# Mutating a minibinder against a MurR/RpiR regulator

The target is a MurR/RpiR family transcriptional regulator from Spirochaetota, or possibly one domain of it.

Target sequence: MDIISTIKRNLAFLPPIQKKIGSFVISNPQKAINMSISSLTSASGARSEASVVKFYKALGFSGYHEFKVTLATEIANQGQSTPDQFVTILPTDSIFIVRKKIYKSVEHVLDMNNNDLEDDILDKIITLIEQSQRIIILGYGTSSVAAYDLFVKLSRLGFDCHFTTDEHTTAIILGNPREKDILFCFSFSGETKNIVAQASLVKGKIPIICISGEENSQLAQLSDIYFPIQSFETTYRNESIVSRYVQLATIDIIFSCLAQHAGKEAEKRLLNSRKGLSFLKF

Starting binder: SRRRYEEQAAENDREFRMLLRALERLNRRNPNGDDPEIRRQIADVERQMWQLARKSNQLDAEEALADQ

The predicted pose of the binder on its target:
């Protein structure tokens, strides 16, 4: 979390006294981390410590030291601009610390990817899906989570989708591409050998969409549409641990836009899929 | 009591300032952020600061209940 930016964005919505506190913290972050709650009250011009309590609770903090640790960490990172410090999980980290690092990492990676540069690319993807007759979806390992999620969501909207982790079945399908087929690939590295090989089978024959973090990868070079996602690697056991959250968010954007475009027909198909599932419950 | 709360809160604040100074020293020794041993030491100090924040939250919650 970038606490200084968070305070700046929220200043307009804060009550006048809390706005004074926020303005002081933004202007004097080094002083603020060294102040007791009493000193911050006085220095900011607040009338009581209760105003400072309301201030940091409005920002989502449960306590004053929690607020100060977050601010101190932000100040220390401004000269480095590296996410590695809050995503590195050490063997000695408590469950509390691991949880804080994971949630912080997920918040950060979602912020990194929330920008308007991607809207034109998303529009192209949505258009290709709407014009398609068959959607072949690829994703292996951890990317199979996103691939399966897209498969289910598009199927609920009535699209003809194929997803399997069986490479033999995939090769058979891609050996006989149809005119309105599209290929949809999830690979953060863009170097997943099976996906690169499978995309190569249909390069130039059907549109290829990839969701990837690497613009210069083999998969991105094969693709007609490259949708960028940004994430970071951890050097401890959990490579690309947070990238799947961005993939899932991207899927929900695509799903929501497709449902919105189809209007009442989408509502009907979603209702019918719920009815189809109801016989699985007693 | 109120006095015990104030004494423990002051102790927590002193410990927080000590940890903050340790963090500042480590960051000065690693200005590019690329020394893995110093990064490990920074993570350990940050872990201790978060544990202290949790301890302070618990102390504040206990005092709020006692004031009812």
């Amino acid at each position: 979390m970038d606490i200084i930016s968070t305070i700046k964005r929220n200043l307009a919505f804060l009550p006048p006294i809390q706005k004074k506190i926020g303005s002081f913290v933004i202007s004097n972050p080094q002083k603020a981390i060294n102040m007791s709650i009493s000193s911050l009250t006085s220095a900011s011009g607040a009338r009581s410590e209760a105003s400072v309590v309301k201030f940091y609770k409005a920002l989502g903090f449960s306590g004053y030291h929690e607020f100060k640790v977050t601010l101190a960490t932000e100040i220390a990172n401004q000269g480095q601009s590296t996410p590695d410090q809050f995503v590195t999980i050490l063997p000695t980290d408590s469950i509390f610390i691991v949880r804080k690092k994971i949630y912080k990492s997920v918040e950060h990676v979602l912020d990194m990817n929330n920008n308007d540069l991607e809207d034109d690319i998303l529009d192209k993807i949505i258009t290709l899906i709407e014009q398609s007759q068959r959607i072949i979806i690829l994703g292996y390992g951890t990317s199979s989570v996103a691939a399966y999620d897209l498969f289910v969501k598009l199927s609920r909207l009535g699209f003809d989708c194929h997803f399997t982790t069986d490479e033999h079945t995939t090769a058979i399908i891609l050996g006989n591409p149809r005119e309105k087929d599209i290929l949809f690939c999830f690979s953060f590295s863009g170097e997943t050998k099976n996906i690169v090989a499978q995309a190569s089978l249909v390069k130039g024959k059907i549109p290829i969409i990839c969701i990837s973090g690497e613009e210069n990868s083999q998969l991105a070079q094969l693709s007609d549409i490259y949708f960028p996602i940004q994430s970071f690697e951890t050097t401890y056991r959990n490579e690309s641990i947070v990238s799947r959250y961005v993939q899932l968010a991207t899927i929900d954007i695509i799903f929501s836009c497709l449902a919105q475009h189809a209007g009442k027909e989408a509502e009907k198909r979603l209702l019918n899929s719920r009815k189809g599932l109801s016989f699985l419950k007693f | 009591s109120r006095r015990r709360y104030e004494e423990q809160a002051a102790e927590n604040d002193r410990e927080f300032r000590m940890l903050l100074r340790a963090l500042e020293r480590l960051n000065r020794r690693n200005p590019n952020g690329d020394d893995p041993e110093i990064r490990r030491q920074i993570a350990d100090v940050e872990r201790q600061m978060w544990q202290l924040a949790r301890k302070s939250n618990q102390l504040d919650a206990e005092e709020a209940l006692a004031d009812q």

Every structure and every change in binding we discuss is a computed prediction, not a measurement.

## Trial 1: F16Y

We begin on the binder's first helix, where F16 rests against target H65, K68 and V69. With tyrosine here, the design is predicted to bind more tightly, and we keep it.

The binder shifts, and Y16 retains the packing while hydrogen bonding to the backbone of target I33. The added hydroxyl probably anchors a ring that already fits.

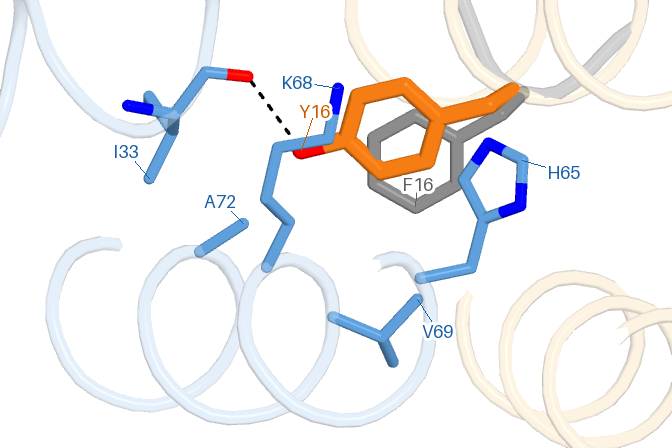
F16Y among target I33, H65, K68 and V69, with the old side chain gray, the new one orange and target residues blue. Dashes in these pictures mark polar contacts in a single prediction; some don't hold up in repeat predictions, and the text doesn't count them.

## Trial 2: I42R+E46I

On the binder's second helix, I42 has no stable partner and E46 lies against target T73. Predicted affinity rises when both change, so the pair joins F16Y.

R42 hydrogen bonds to target N77 and the A76 backbone, and forms a salt bridge with target D84. I46 still meets T73, while binder N27 leaves A76. Arginine's reach may help, as may removing a charge beside T73, but we cannot divide the credit.

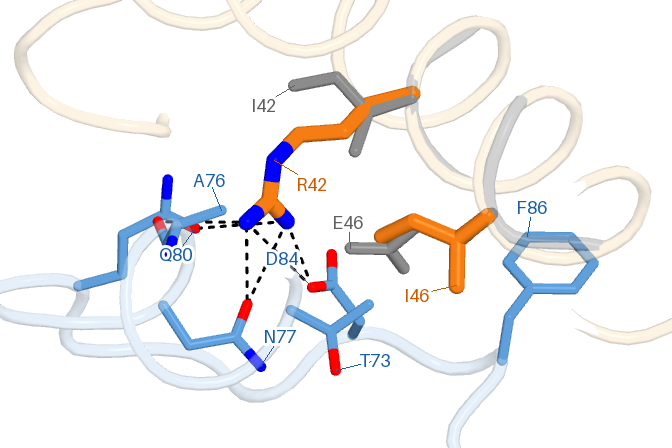
I42R+E46I with target T73, A76, N77 and D84.

## Trial 3: D13F

Binder D13, on the first helix, hydrogen bonds to target H65. Phenylalanine makes the design far less likely to bind, by the model.

No reliable placement of the binder emerges. Presumably a bulky ring cannot stand in for a small acid at this polar spot, and D13 stays.

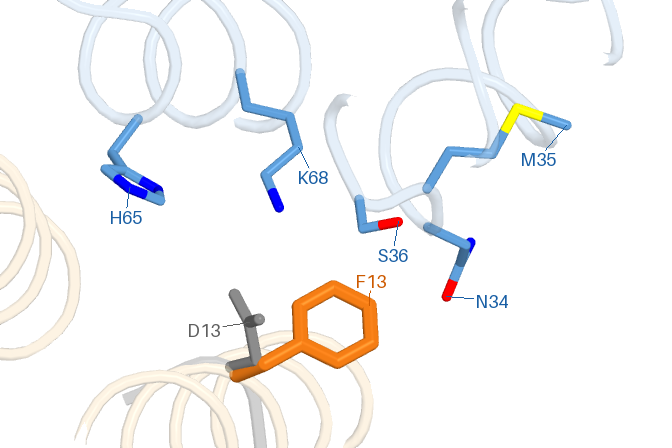
D13F near target N34, H65 and K68.

## Trial 4: Q51I

Q51 sits on the binder's second helix without lasting contact to the target. Isoleucine reduces predicted binding and is dropped.

I51 finds no partner either, yet contacts around target H65 rearrange: binder D13 and S56 lose their hydrogen bonds and Y16 its packing, while A53, N57 and D60 engage it. The effect appears indirect, and the contacts do not show how it arises.

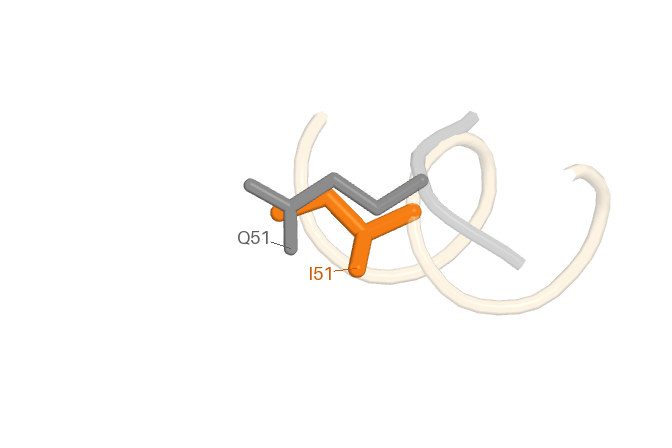
Q51I, with no target residue close enough to draw.

## Trial 5: A43E+I46L

On the same helix, A43 touches target F86 and I46 touches target T73. The double mutant is predicted to bind more weakly than the best design so far.

The binder moves, and E43 loses F86 while L46 stays on T73. A charge may suit that aromatic neighbour poorly, or leucine's different branching may fit less well.

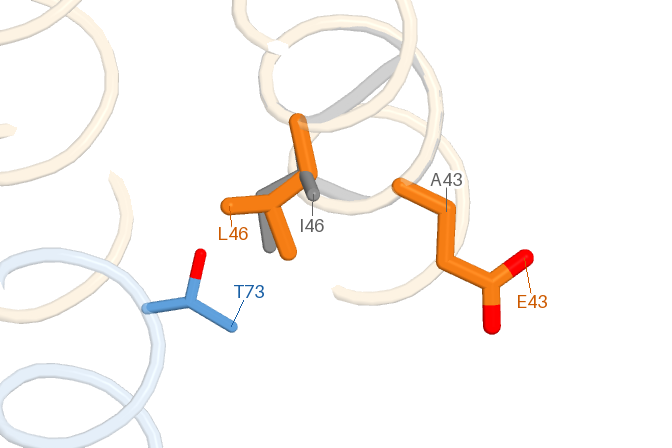
A43E+I46L with target T73.

## Trial 6: R17H

Back on the binder's first helix, R17 only grazes target N34. Histidine brings a predicted gain, and we carry it forward.

H17 settles against N34, and binder D13 gains a salt bridge to target K68. The compact ring may fit better, and removing arginine's positive charge may free D13 to pair with the lysine.

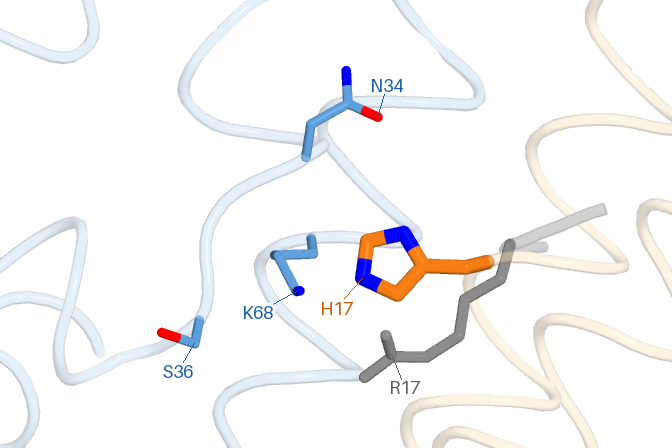
R17H beside target N34, S36 and K68.

## Trial 7: Y16W

Binder Y16 bonds to the target's I33 backbone and lies against its H65, K68 and V69. With tryptophan, predicted affinity falls sharply, so tyrosine remains.

The model cannot place this binder with confidence. Of the rings tried, tyrosine seems to offer both a suitable size and a well-placed hydroxyl, whereas tryptophan is probably too bulky.

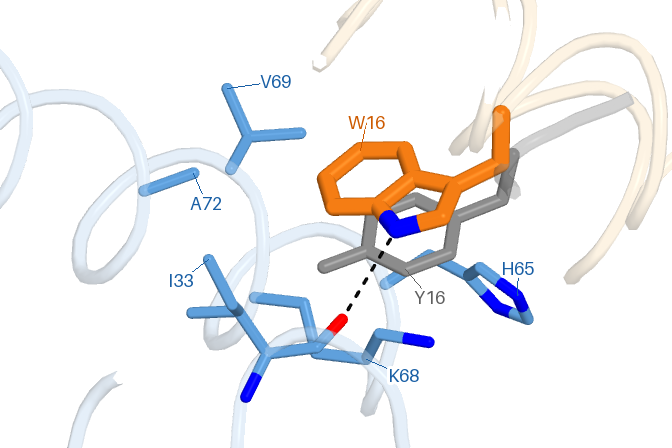
Y16W among target I33, H65, K68 and V69.

## Trial 8: W50Y+N57Y

On the binder's second helix, W50 covers target V69 and T70, while N57 touches target S62 and hydrogen bonds to the G63 backbone. Turning both into tyrosine gives a large predicted loss.

Y50 trades T70 for target I97, and Y57 keeps S62 without the backbone bond. Binder D13 also loses its bond to target H65. New packing elsewhere apparently fails to compensate, and either mutation could be responsible.

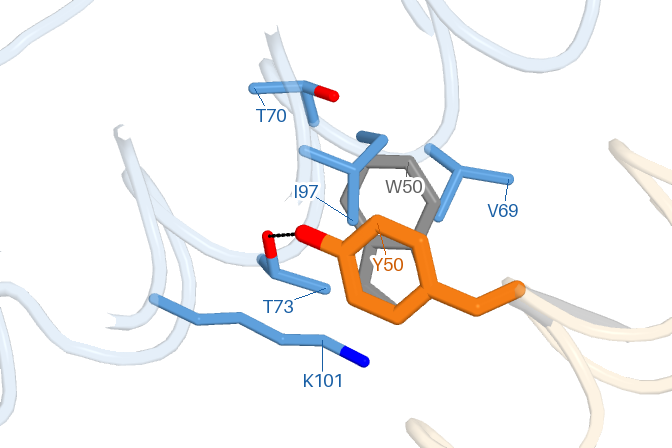
W50Y with target V69, T70 and I97.

## Trial 9: N32H+N57Y

Now N57, the partner of target S62 and G63, changes together with N32, a binder loop residue that brushes target Q80. Predicted binding is reduced.

H32 merely skims target Q80 and S81, and Y57 again lacks the G63 bond. That missing bond is a plausible cause, though this pair does not isolate it.

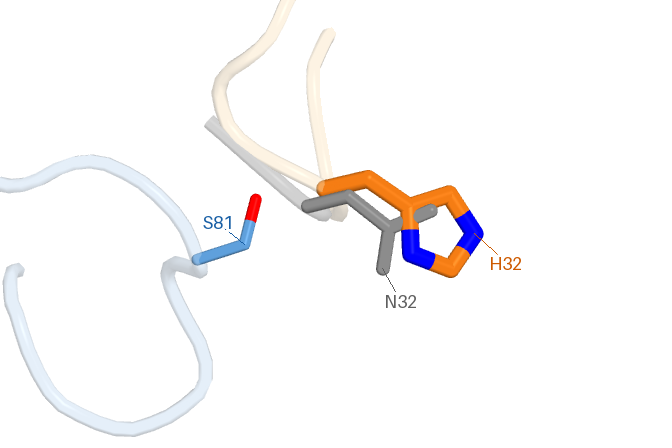
N32H near target S81.

## Trial 10: N57F

Here binder N57, with its hold on target S62 and G63, changes alone. The design is predicted to bind much more weakly.

F57 touches S62, but its side chain cannot hydrogen bond, and the bond from binder D13 to target H65 disappears too. This suggests that the target loop wants a small polar partner more than extra hydrophobic surface.

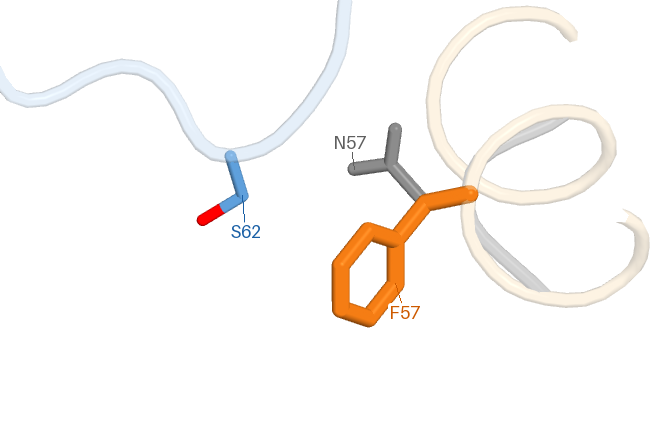
N57F beside target S62.

## Trial 11: R54E+N57Y

R54, on the binder's second helix, has no persistent partner, and it changes along with N57, which meets target S62 and G63. Predicted affinity drops steeply.

E54 hydrogen bonds to target S94, and both new residues reach target F96. However, the G63 bond goes, binder D13 loses its bond to target H65, and binder W50 leaves target T70. The new contacts seem worth less than those displaced.

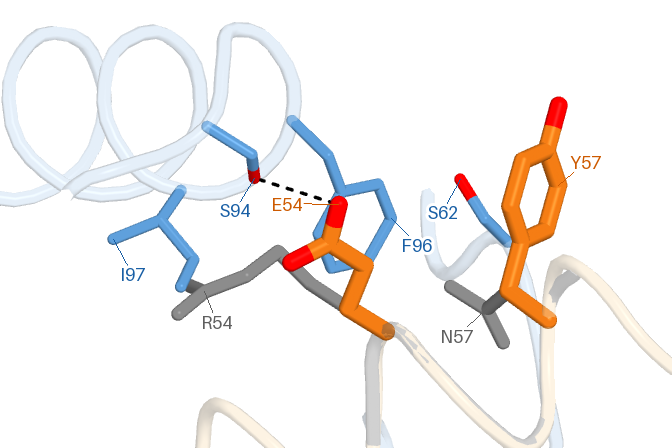
R54E+N57Y with target S62, S94, F96 and I97.

## Trial 12: G33S+W50L

In the binder's loop, the G33 backbone hydrogen bonds to target Q80, while binder W50 rests on target V69 and T70. By the model, this pair of mutations makes binding less likely.

The binder repositions, S33 loses Q80, and L50 retains only V69. Binder R42 also gives up its bonds to target A76 and N77. Glycine's flexibility, tryptophan's broad surface, or both may matter.

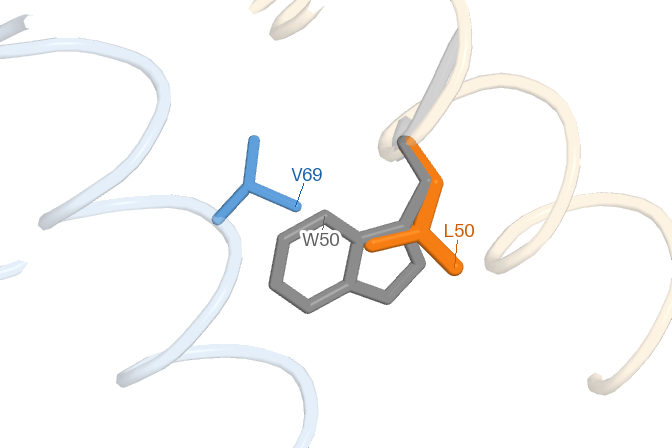
W50L beside target V69.

## Trial 13: R42W

Binder R42 hydrogen bonds to target N77 and the A76 backbone, and leans on target Q80. Tryptophan is a predicted loss.

W42 lies against A76 and N77 without bonding to them, and the binder shifts, its R21 gaining a bond to target N34. Arginine's hydrogen bond donors probably matter more here than bulk.

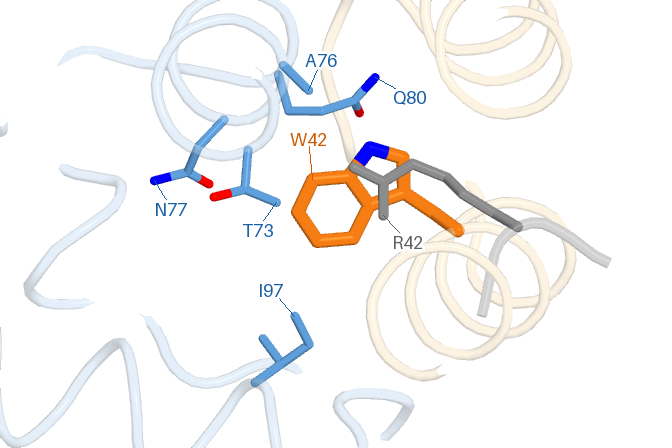
R42W among target A76, N77 and Q80.

## Trial 14: L23N+P31E

L23, on the binder's first helix, sits against target A76, and binder loop residue P31 lightly contacts target G79 and Q80. With both replaced, predicted binding is greatly reduced.

N23 hardly reaches A76, E31 has no lasting contact, and binder R42 loses its bond to the A76 backbone. Lost hydrophobic packing or a loop loosened without proline could explain this.

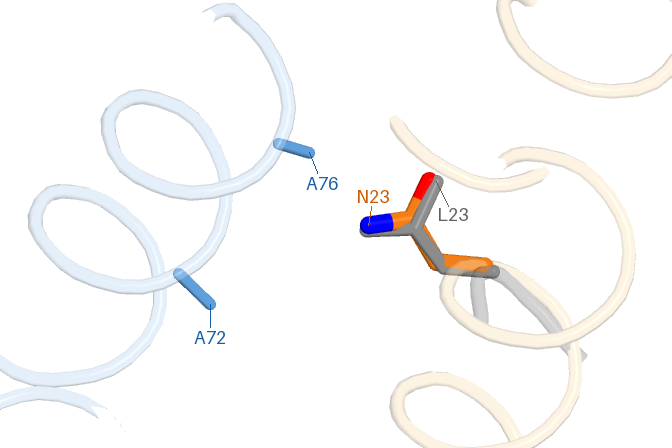
L23N near target A72 and A76.

## F16Y+R17H+I42R+E46I

The best design overall comes from trial 6, and it is predicted to bind much more tightly than the starting binder, with a confidently modelled interface.

Final binder: SRRRYEEQAAENDREYHMLLRALERLNRRNPNGDDPEIRRQRADVIRQMWQLARKSNQLDAEEALADQ

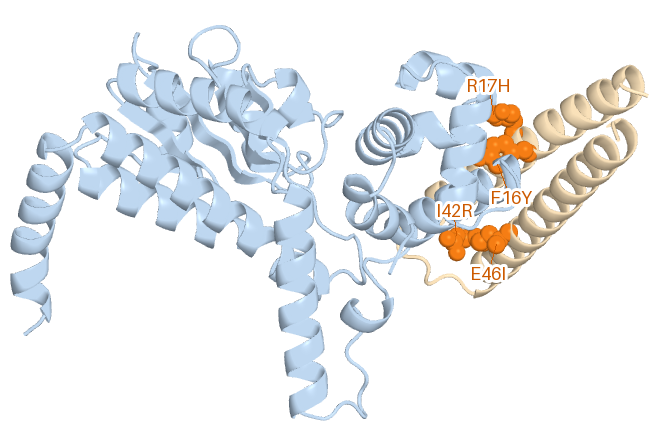
The final complex, with the target pale blue, the binder pale orange and the side chains from F16Y+R17H+I42R+E46I as orange spheres.

So what does this target want? The predictions favor hydrophobic packing framed by polar anchors, several of which grip the target's backbone. For packing, binder L20 meets target I33, and binder L23, I46, M49 and W50 line the target helix from V69 to A76. A compact histidine at binder position 17 suits target N34.

The favored anchors on the binder are aspartate at 13 for target H65 and K68, tyrosine at 16 for target I33, arginine at 42 for target A76 and N77, and asparagine at 57 for target G63.

The predictions argue against aromatic rings at binder positions 13, 42 and 57, tryptophan at 16 and isoleucine at 51. Paired mutations suggest, less firmly, leaving binder L23, A43, W50 and the loop alone. Above all, they disfavor trading an anchoring hydrogen bond for extra bulk.